Researcher: The target is large ribosomal subunit protein bL21.

Target sequence: MYAIVEIAGKQFKVTKDLYIYTPKMDQEAGSSVSFDKILLLQNDQDIQVGDPTVAGAKIEGKVIEHVKGDKIIVFKRKRRKGYKTKQGHRQGYTKVLIQNILR

Starting minibinder: GKEFEELKKEIKELIKELEKKGKKEFSRKMIKLFREILNQPPDESQFEVYEVLLEILKKMLKKINQ

In silico complex, binder last:
């Protein structure tokens, strides 16, 4: 069973007991969080597609920690050294444990 | 990357095929959702999401073509 969830405008594939790294959240480490923008649920052989979200579906998680990391630069060939827009930009992320996917 | 763009292109092609062959409300809702996801700026974290979309599209088209 997995879901596609939208968090802070980004989409994530999630399963129970998965860690994900979301854009920084305000909740403290150890806090429970929930996500209700579930776009798609796949359960065994059934697929539920949201319009735009799957009604009654919910994901429960726990904030593990807040970390800083470099932006993933998969297209280094597109960037020139010394080009602006990267100044002081260590992006903040929140590590979240996915605890339950509820329907 | 080029691998990411190739994956995106393949997904777009399968969506067009599903839109042509699939007439059910479920197919229309799925196509709408998948296109919205593809319109997002590319991000490495979305690679797994794109792989899910591709897998679902292939399964549905295989079923329709049977």
């Amino acid at each position: 069973m997995y879901a596609i969830v939208e968090i802070a405008g980004k989409q994530f594939k999630v399963t129970k007991d998965l860690y994900i790294y979301t854009p920084k959240m305000d909740q403290e480490a150890g806090s429970s969080v929930s996500f209700d923008k579930i776009l798609l649920l796949q359960n065994d052989q059934d697929i539920q597609v949201g319009d735009p979200t799957v009604a009654g579906a919910k994901i429960e998680g726990k904030v593990i920690e807040h970390v800083k990391g470099d932006k993933i630069i998969v297209f280094k060939r597109k960037r020139r050294k010394g080009y602006k827009t990267k100044q002081g930009h260590r992006q903040g992320y929140t590590k979240v444990l996915i605890q339950n996917i509820l329907r | 990357g080029k691998e990411f763009e190739e994956l995106k292109k393949e997904i777009k092609e399968l969506i067009k095929e599903l839109e042509k062959k699939g007439k059910k409300e479920f197919s229309r809702k799925m196509i709408k959702l998948f296109r919205e996801i593809l319109n997002q700026p590319p991000d490495e974290s979305q690679f797994e999401v794109y792989e899910v979309l591709l897998e679902i599209l292939k399964k549905m088209l295989k079923k329709i073509n049977q």

Modeller: All the structures and outcomes we discuss are computed, and none is measured.

Researcher: The first trial pairs K29M and M30I in the binder's second helix. What do those residues touch?

Modeller: K29 grazes target V49 and D51, and M30 rests on V49. The pair is predicted to impair binding severely. Both new side chains pack on target V49, and M29 also on D51, but binder F34 leaves target L40. Removing a positive charge near D51 may be costly, though the replacements cannot be separated here.

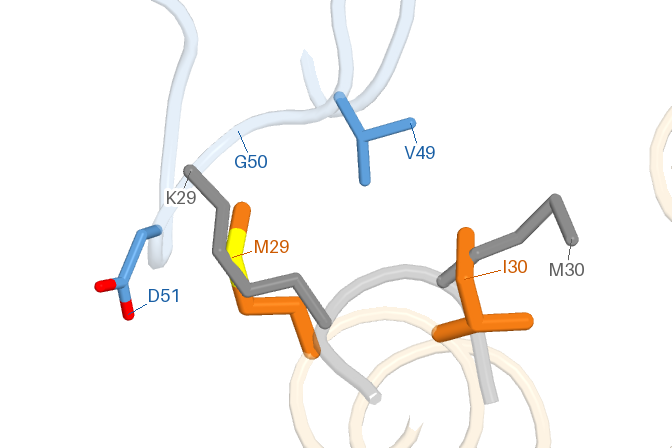
Binder K29M and M30I near target V49, G50 and D51, with old side chains gray, new ones orange and target residues blue. Only one of the repeated predictions is pictured each time, with dashes for its possible hydrogen bonds; the description keeps to bonds found in a majority of the models.

Researcher: What about I37E, further along that helix?

Modeller: I37 only brushes target Q11, yet the variant is expected to be a much weaker binder. It has no reliable placement on the target. Perhaps a charge is unwelcome where isoleucine supports the binder's own packing.

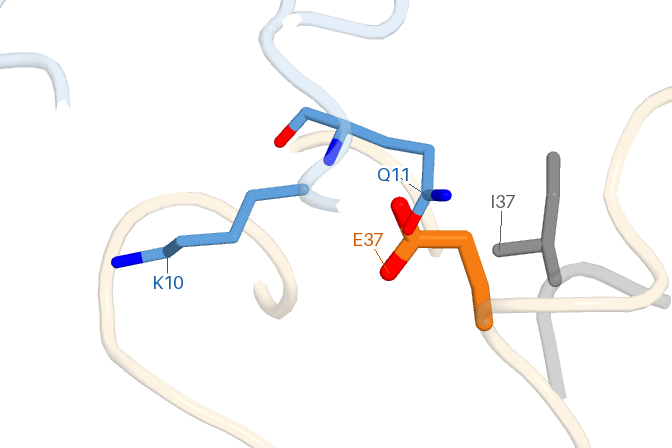
I37E overlaid on the earlier pose, beside target K10 and Q11.

Researcher: And K29N alone?

Modeller: This replaces the lysine lying lightly against target V49 and D51, and computed binding goes down. N29 hydrogen-bonds to D51, but binder F26 loses target I47 and V49. The new bond apparently cannot make up for the lost charge and packing.

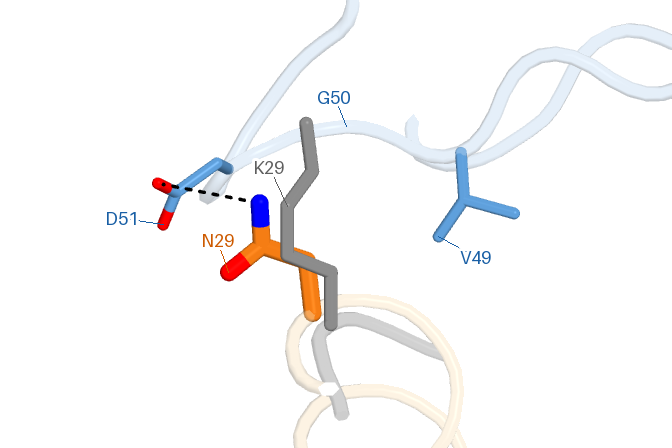
K29N beside target V49, G50 and D51.

Researcher: How does F26R fare, also in the second helix?

Modeller: F26 packs against target I47 and V49. Arginine is expected to neither help nor hurt appreciably, so the starting design remains the current lead. R26 hydrogen-bonds to the backbone of target I47, which may offset the loss of the ring.

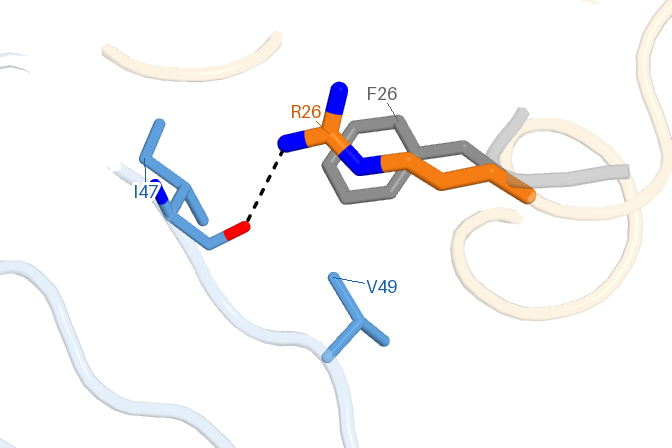
F26R with target I47 and V49.

Researcher: The next trial combines E36R in that helix with P41R and E44L in the following loop.

Modeller: None of the old residues has a steady target contact. The combination is predicted to improve binding and becomes the current lead. R36 forms a salt bridge with target E6 and packs on L39, while R41 and L44 make no lasting contact. Binder R28 pairs with target D51, K29 settles on V49, and Q40 bonds to the G9 backbone, although binder F26, L33 and F34 give up some packing. Better charge matching is plausible, but no single replacement can be credited.

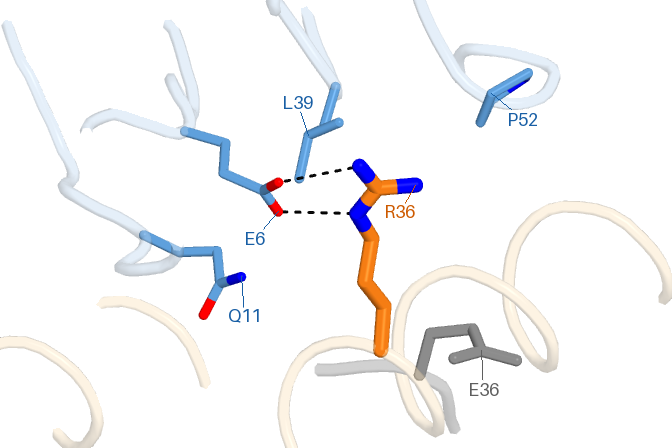
E36R with target E6, Q11, L39 and P52.

Researcher: What happens with E25Y in the second helix, plus E55L and K59R in the third?

Modeller: E25 sits near the like charge of target D51, E55 grazes Y2, and K59 skims Q42, D44 and I47. Computed binding drops sharply, and no dependable pose emerges. Any relief of repulsion at D51 seems outweighed, for reasons the contacts do not show.

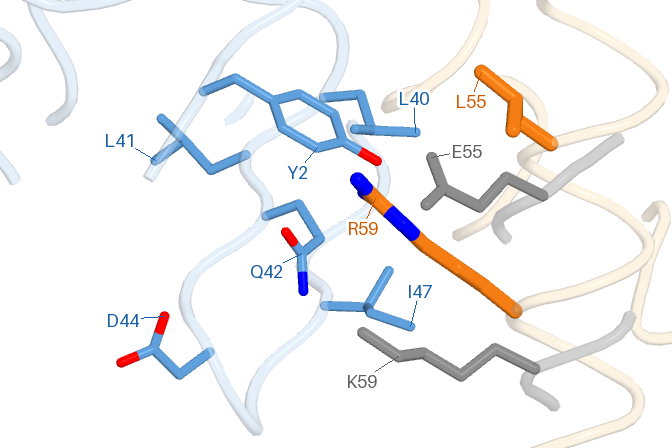
K59R and E55L overlaid on the earlier pose, near target Y2, L40, L41, Q42, D44 and I47.

Researcher: Suppose the current lead takes M30I by itself.

Modeller: M30 rests on target V49. The variant is a better predicted binder and is carried forward. I30 keeps that contact, while binder F26 regains target I47, I37 packs on I4, and R41 on K10. Binder R36 leaves target L39, and the Q40 bond to G9 and the D43 salt bridge to K10 disappear. The compact, branched side chain may seat the helix better. This casts suspicion on K29M in the first trial, although the background differs.

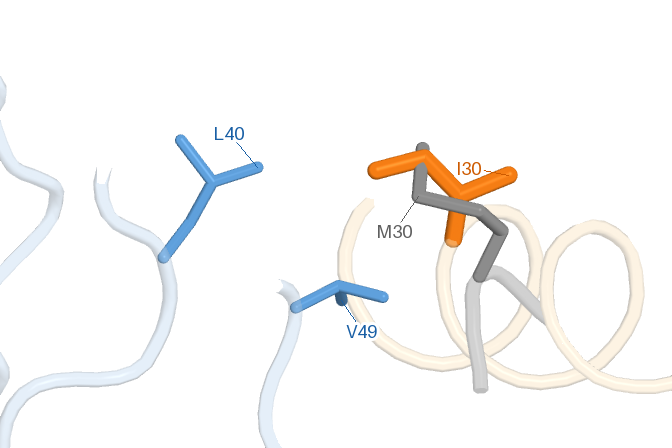
M30I beside target L40 and V49.

Researcher: Then K29M together with K59R?

Modeller: In the current lead, K29 packs on target V49 and D51. K59 lies along Q42, D44 and I47 and hydrogen-bonds to the N43 backbone. The pair is expected to hurt badly, leaving no trustworthy pose. Arginine keeps the charge but may fit differently, and methionine removes a charge near D51, so either could be responsible.

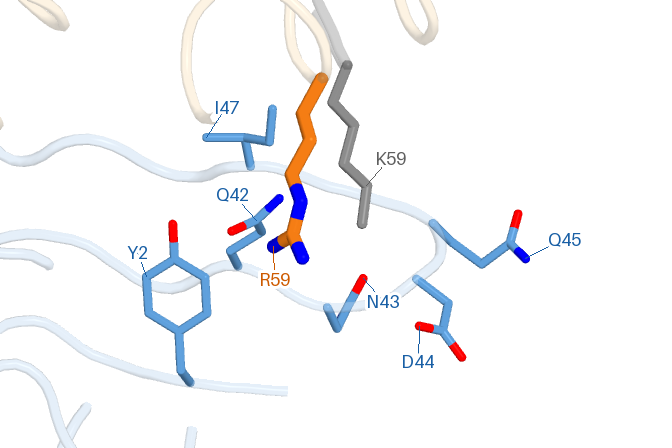
K59R overlaid on the earlier pose, with target Y2, Q42, N43, D44, Q45 and I47.

Researcher: F26Y adds just a hydroxyl. What follows?

Modeller: The original ring covers target I47 and V49. With tyrosine, the design is a far poorer predicted binder and cannot be placed reliably. Arginine was tolerated in the starting design, so polarity alone is an unlikely cause. A rigid ring may be unable to steer its hydroxyl somewhere comfortable.

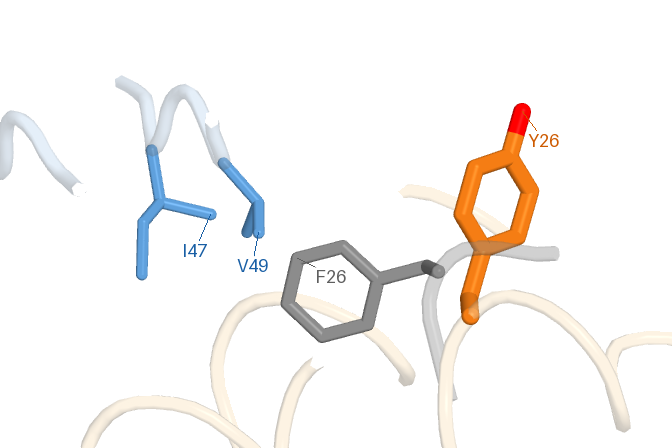
F26Y with target I47 and V49.

Researcher: Consider E55A, K59M and K63E, all in the third helix.

Modeller: E55 brushes target Y2, K59 lies against the Q42 to I47 stretch, and K63 forms a salt bridge with target D46. Together they are predicted to impair binding greatly. No convincing pose remains. Losing positive charge beside target D44 and D46, and facing D46 with an acid, is a likely explanation.

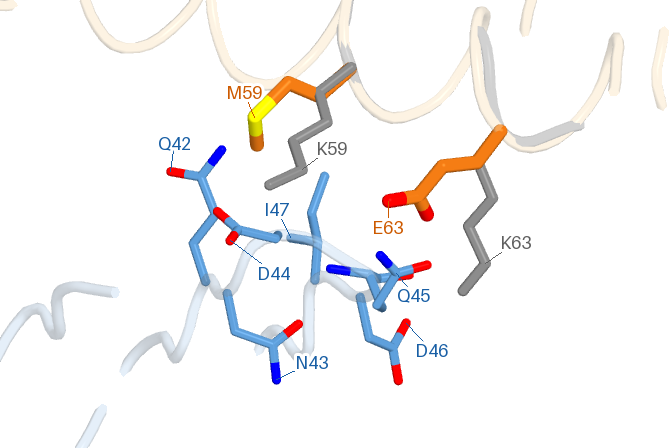
K59M and K63E overlaid on the earlier pose, along target Q42 through I47.

Researcher: And E48S with K59E, in the same helix?

Modeller: E48 has no consistent target contact, while K59 has its packing and its bond to the target N43 backbone. Computed binding falls steeply, with the pose left uncertain. E59 would probably repel target D44, though a contribution from S48 cannot be excluded.

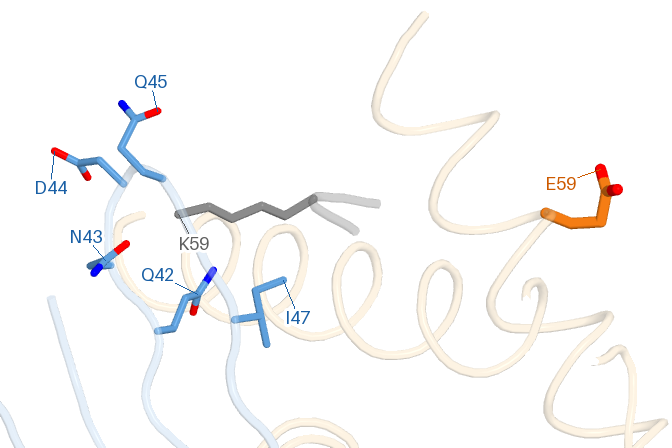
K59E overlaid on the earlier pose, near target Q42, N43, D44, Q45 and I47.

Researcher: What of F26L with S45V, which sits in the loop?

Modeller: F26 packs on target I47 and V49, and S45 touches nothing steadily. The pair is expected to help, and both enter the current lead. L26 keeps the ring's partners, V45 grazes target Q11, and the pose shifts. Binder L33 regains target V49, F34 regains L40, and L44 makes a backbone-to-backbone hydrogen bond with Q11. Binder K29 leaves target D51, R36 leaves E6, and I37 leaves I4. Closer nonpolar packing and backbone pairing may outweigh those losses, but either replacement could drive the shift.

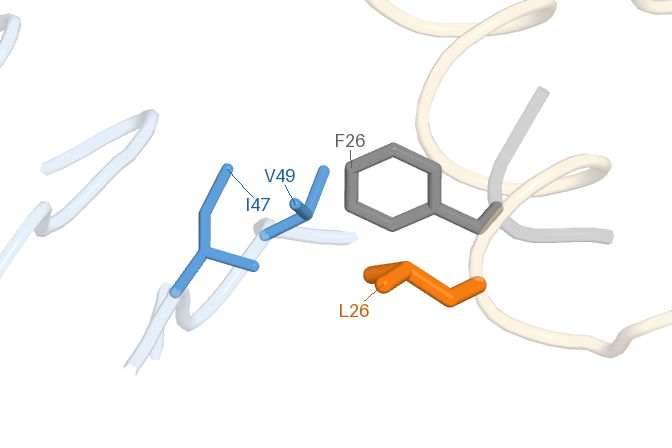
F26L against target I47 and V49.

Researcher: Now L44D in the loop and V52W in the third helix.

Modeller: L44 has that backbone bond to target Q11, and V52 nestles against Y2, I4 and K13. The variant is expected to be a far weaker binder. Yet D44 keeps the bond and adds a salt bridge to target K10. W52 keeps valine's partners, reaches target A3, L40 and Q42, and hydrogen-bonds to Q42. These contacts do not explain the loss. Tryptophan may be too bulky, or aspartate may unsettle the loop.

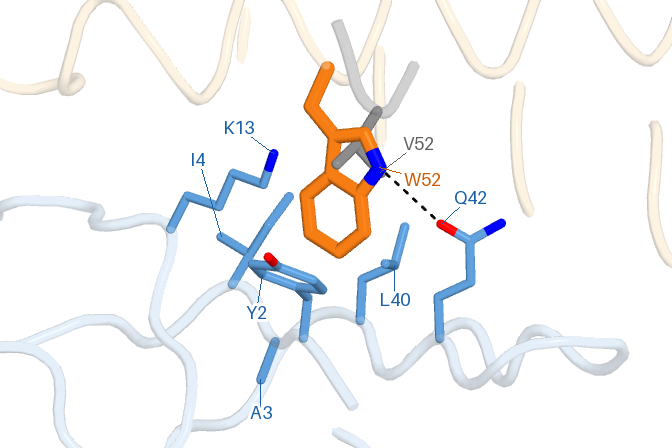
V52W among target Y2, A3, I4, K13, L40 and Q42.

Researcher: How about the loop replacement Q40A with V52A?

Modeller: Binder Q40 skims target Q11, and V52 meets Y2, I4 and K13. Computed binding stays about level, and the current lead stands. A40 has no steady contact, and A52 retains only target Y2. Valine's full packing therefore seems dispensable, at least in this pairing.

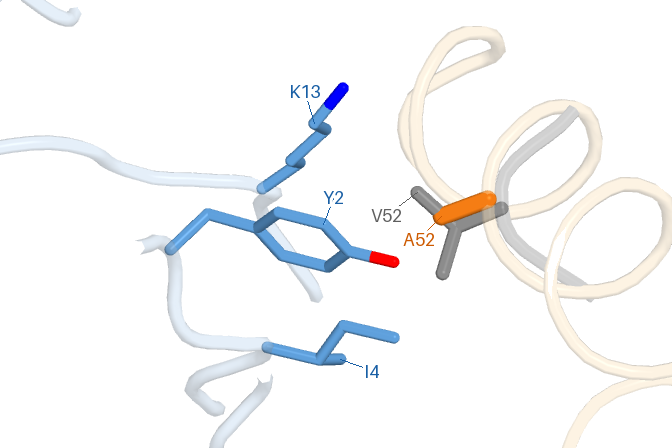
V52A near target Y2, I4 and K13.

Researcher: And L44I with V52L?

Modeller: Again the old residues supply the backbone bond to target Q11 and the packing on Y2, I4 and K13. The result is a comparable predicted binder, so neither is kept. I44 retains the bond and packs on target K10, while L52 holds I4 and K13 but not Y2. Binder Q40 gains a hydrogen bond to target Q11, and L26 loses V49. Similar nonpolar side chains seem to trade contacts evenly.

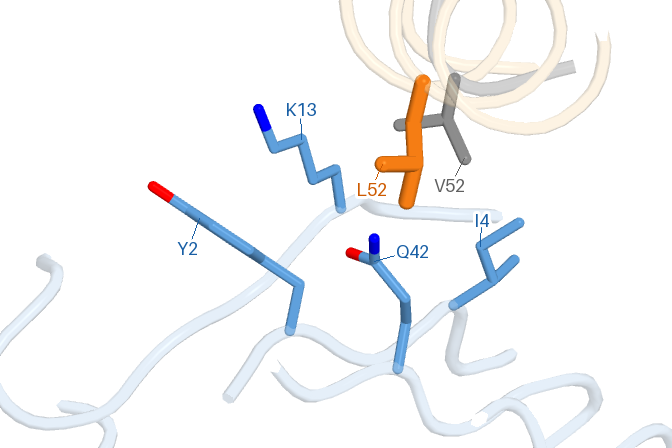
V52L with target Y2, I4, K13 and Q42.

Researcher: What do R36H and E48K do?

Modeller: R36 now merely brushes target P52, and E48 packs on K13. The pair is predicted to leave binding essentially unchanged and is not adopted. H36 grazes target Q11, and K48 still lies against K13 despite the like charge. That contact may depend more on the side chain's carbon stem than on its tip.

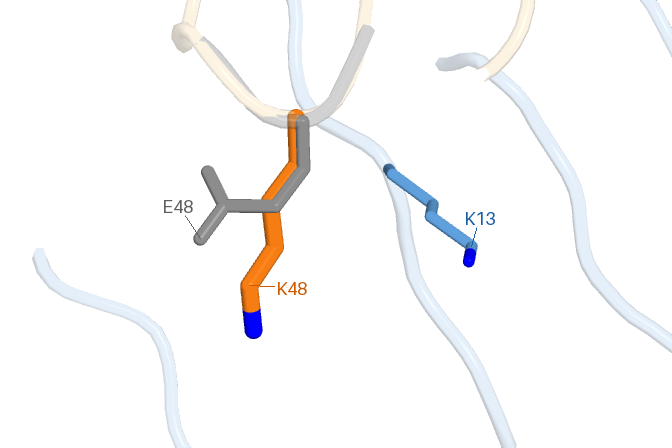
E48K beside target K13.

Researcher: Take L44Q and V52N.

Modeller: L44 bonds through its backbone to target Q11, and V52 sits on Y2, I4 and K13. These replacements are expected to hurt considerably. Q44 preserves the bond. N52 hydrogen-bonds to target Y2 and packs on Y2 and K13, but not I4. Binder R36 recovers target E6, while E48 leaves K13. Alanine also gave up I4 without a clear cost, so a partly buried amide, or a polar residue at binder position 44, is the likelier cause.

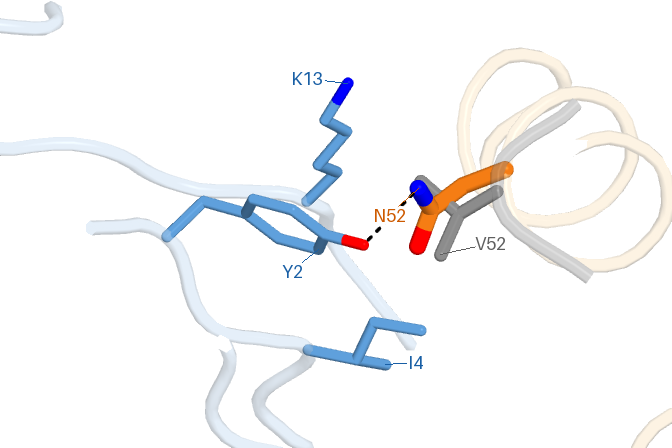
V52N beside target Y2, I4 and K13.

Researcher: What about K29M with V49L in the binder's third helix?

Modeller: K29 packs on the target's V49, while the binder's own V49 fits against target I4, Q11, F12 and K13. Computed binding goes down a long way. M29 keeps its partner, but L49 holds only target I4 and Q11. Binder Q46 loses its backbone bond to Q11, and E48 loses K13. Leucine may push the helix off this strand, though K29M has appeared only in poorer predicted binders and may share the blame.

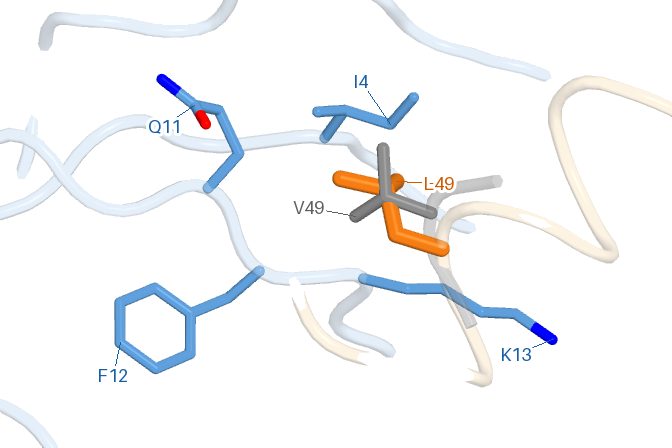
Binder V49L with target I4, Q11, F12 and K13.

Researcher: And D43Y, L44E and Q46P, all in the loop?

Modeller: D43 grazes target K10. L44 and Q46 both pair with the Q11 backbone, and Q46 also packs on F12 and bonds to the K13 backbone. The variant is a much poorer predicted binder. Y43 makes no steady contact, E44 forms a salt bridge with target K10, and P46 merely rests on Q11. The backbone bonds are gone. Proline lacks an amide hydrogen and restricts the loop, which could explain this, although it is not tested alone.

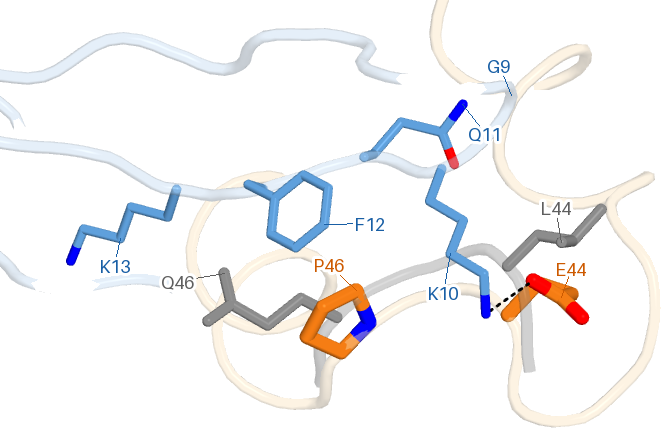
Q46P and L44E along target G9 through K13.

Researcher: Which design is best overall?

Modeller: The one carrying F26L, M30I, E36R, P41R, E44L and S45V. It is expected to be a much stronger binder than the starting design, and its interface is modelled with confidence.

Final sequence: GKEFEELKKEIKELIKELEKKGKKELSRKIIKLFRRILNQRPDLVQFEVYEVLLEILKKMLKKINQ

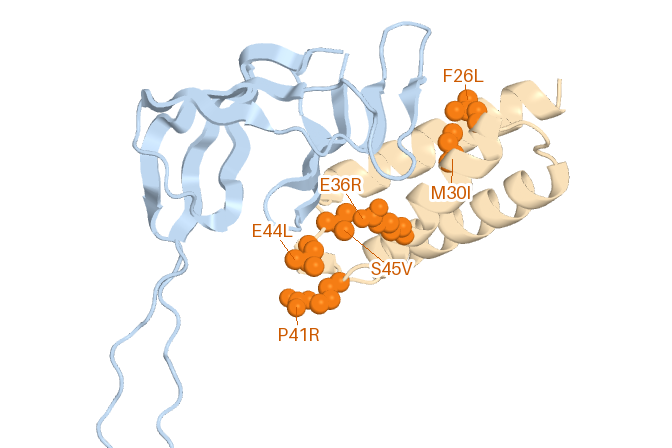
The final complex, with the target pale blue, the binder pale orange and side chains that differ from the start as orange spheres.

Researcher: So what does this target want from a binder?

Modeller: The predictions favor nonpolar cover for target L39, L40, I47 and V49, supplied by binder L26, I30, L33, F34 and I56. They also favor a loop that pairs with the target Q11 backbone through binder L44 and Q46. Next to it, binder V49 fits against target I4 and Q11 through K13, and position 52 suits a small or medium nonpolar side chain facing Y2, I4 and K13.

Around that core, they favor keeping lysines: binder K29 on target V49, K32 paired with D51, and K59 and K63 toward the acidic D44 and D46. Binder positions 36, 40 and 48 appear more forgiving.

The clearest things to avoid in the binder are tyrosine at 26, asparagine at 29 and glutamate at 37. Evidence from combined replacements also argues against methionine at 29, polar residues at 44, proline at 46, leucine at 49, tryptophan or asparagine at 52, and replacing K59. An added salt bridge or hydrogen bond does not by itself make a better predicted binder.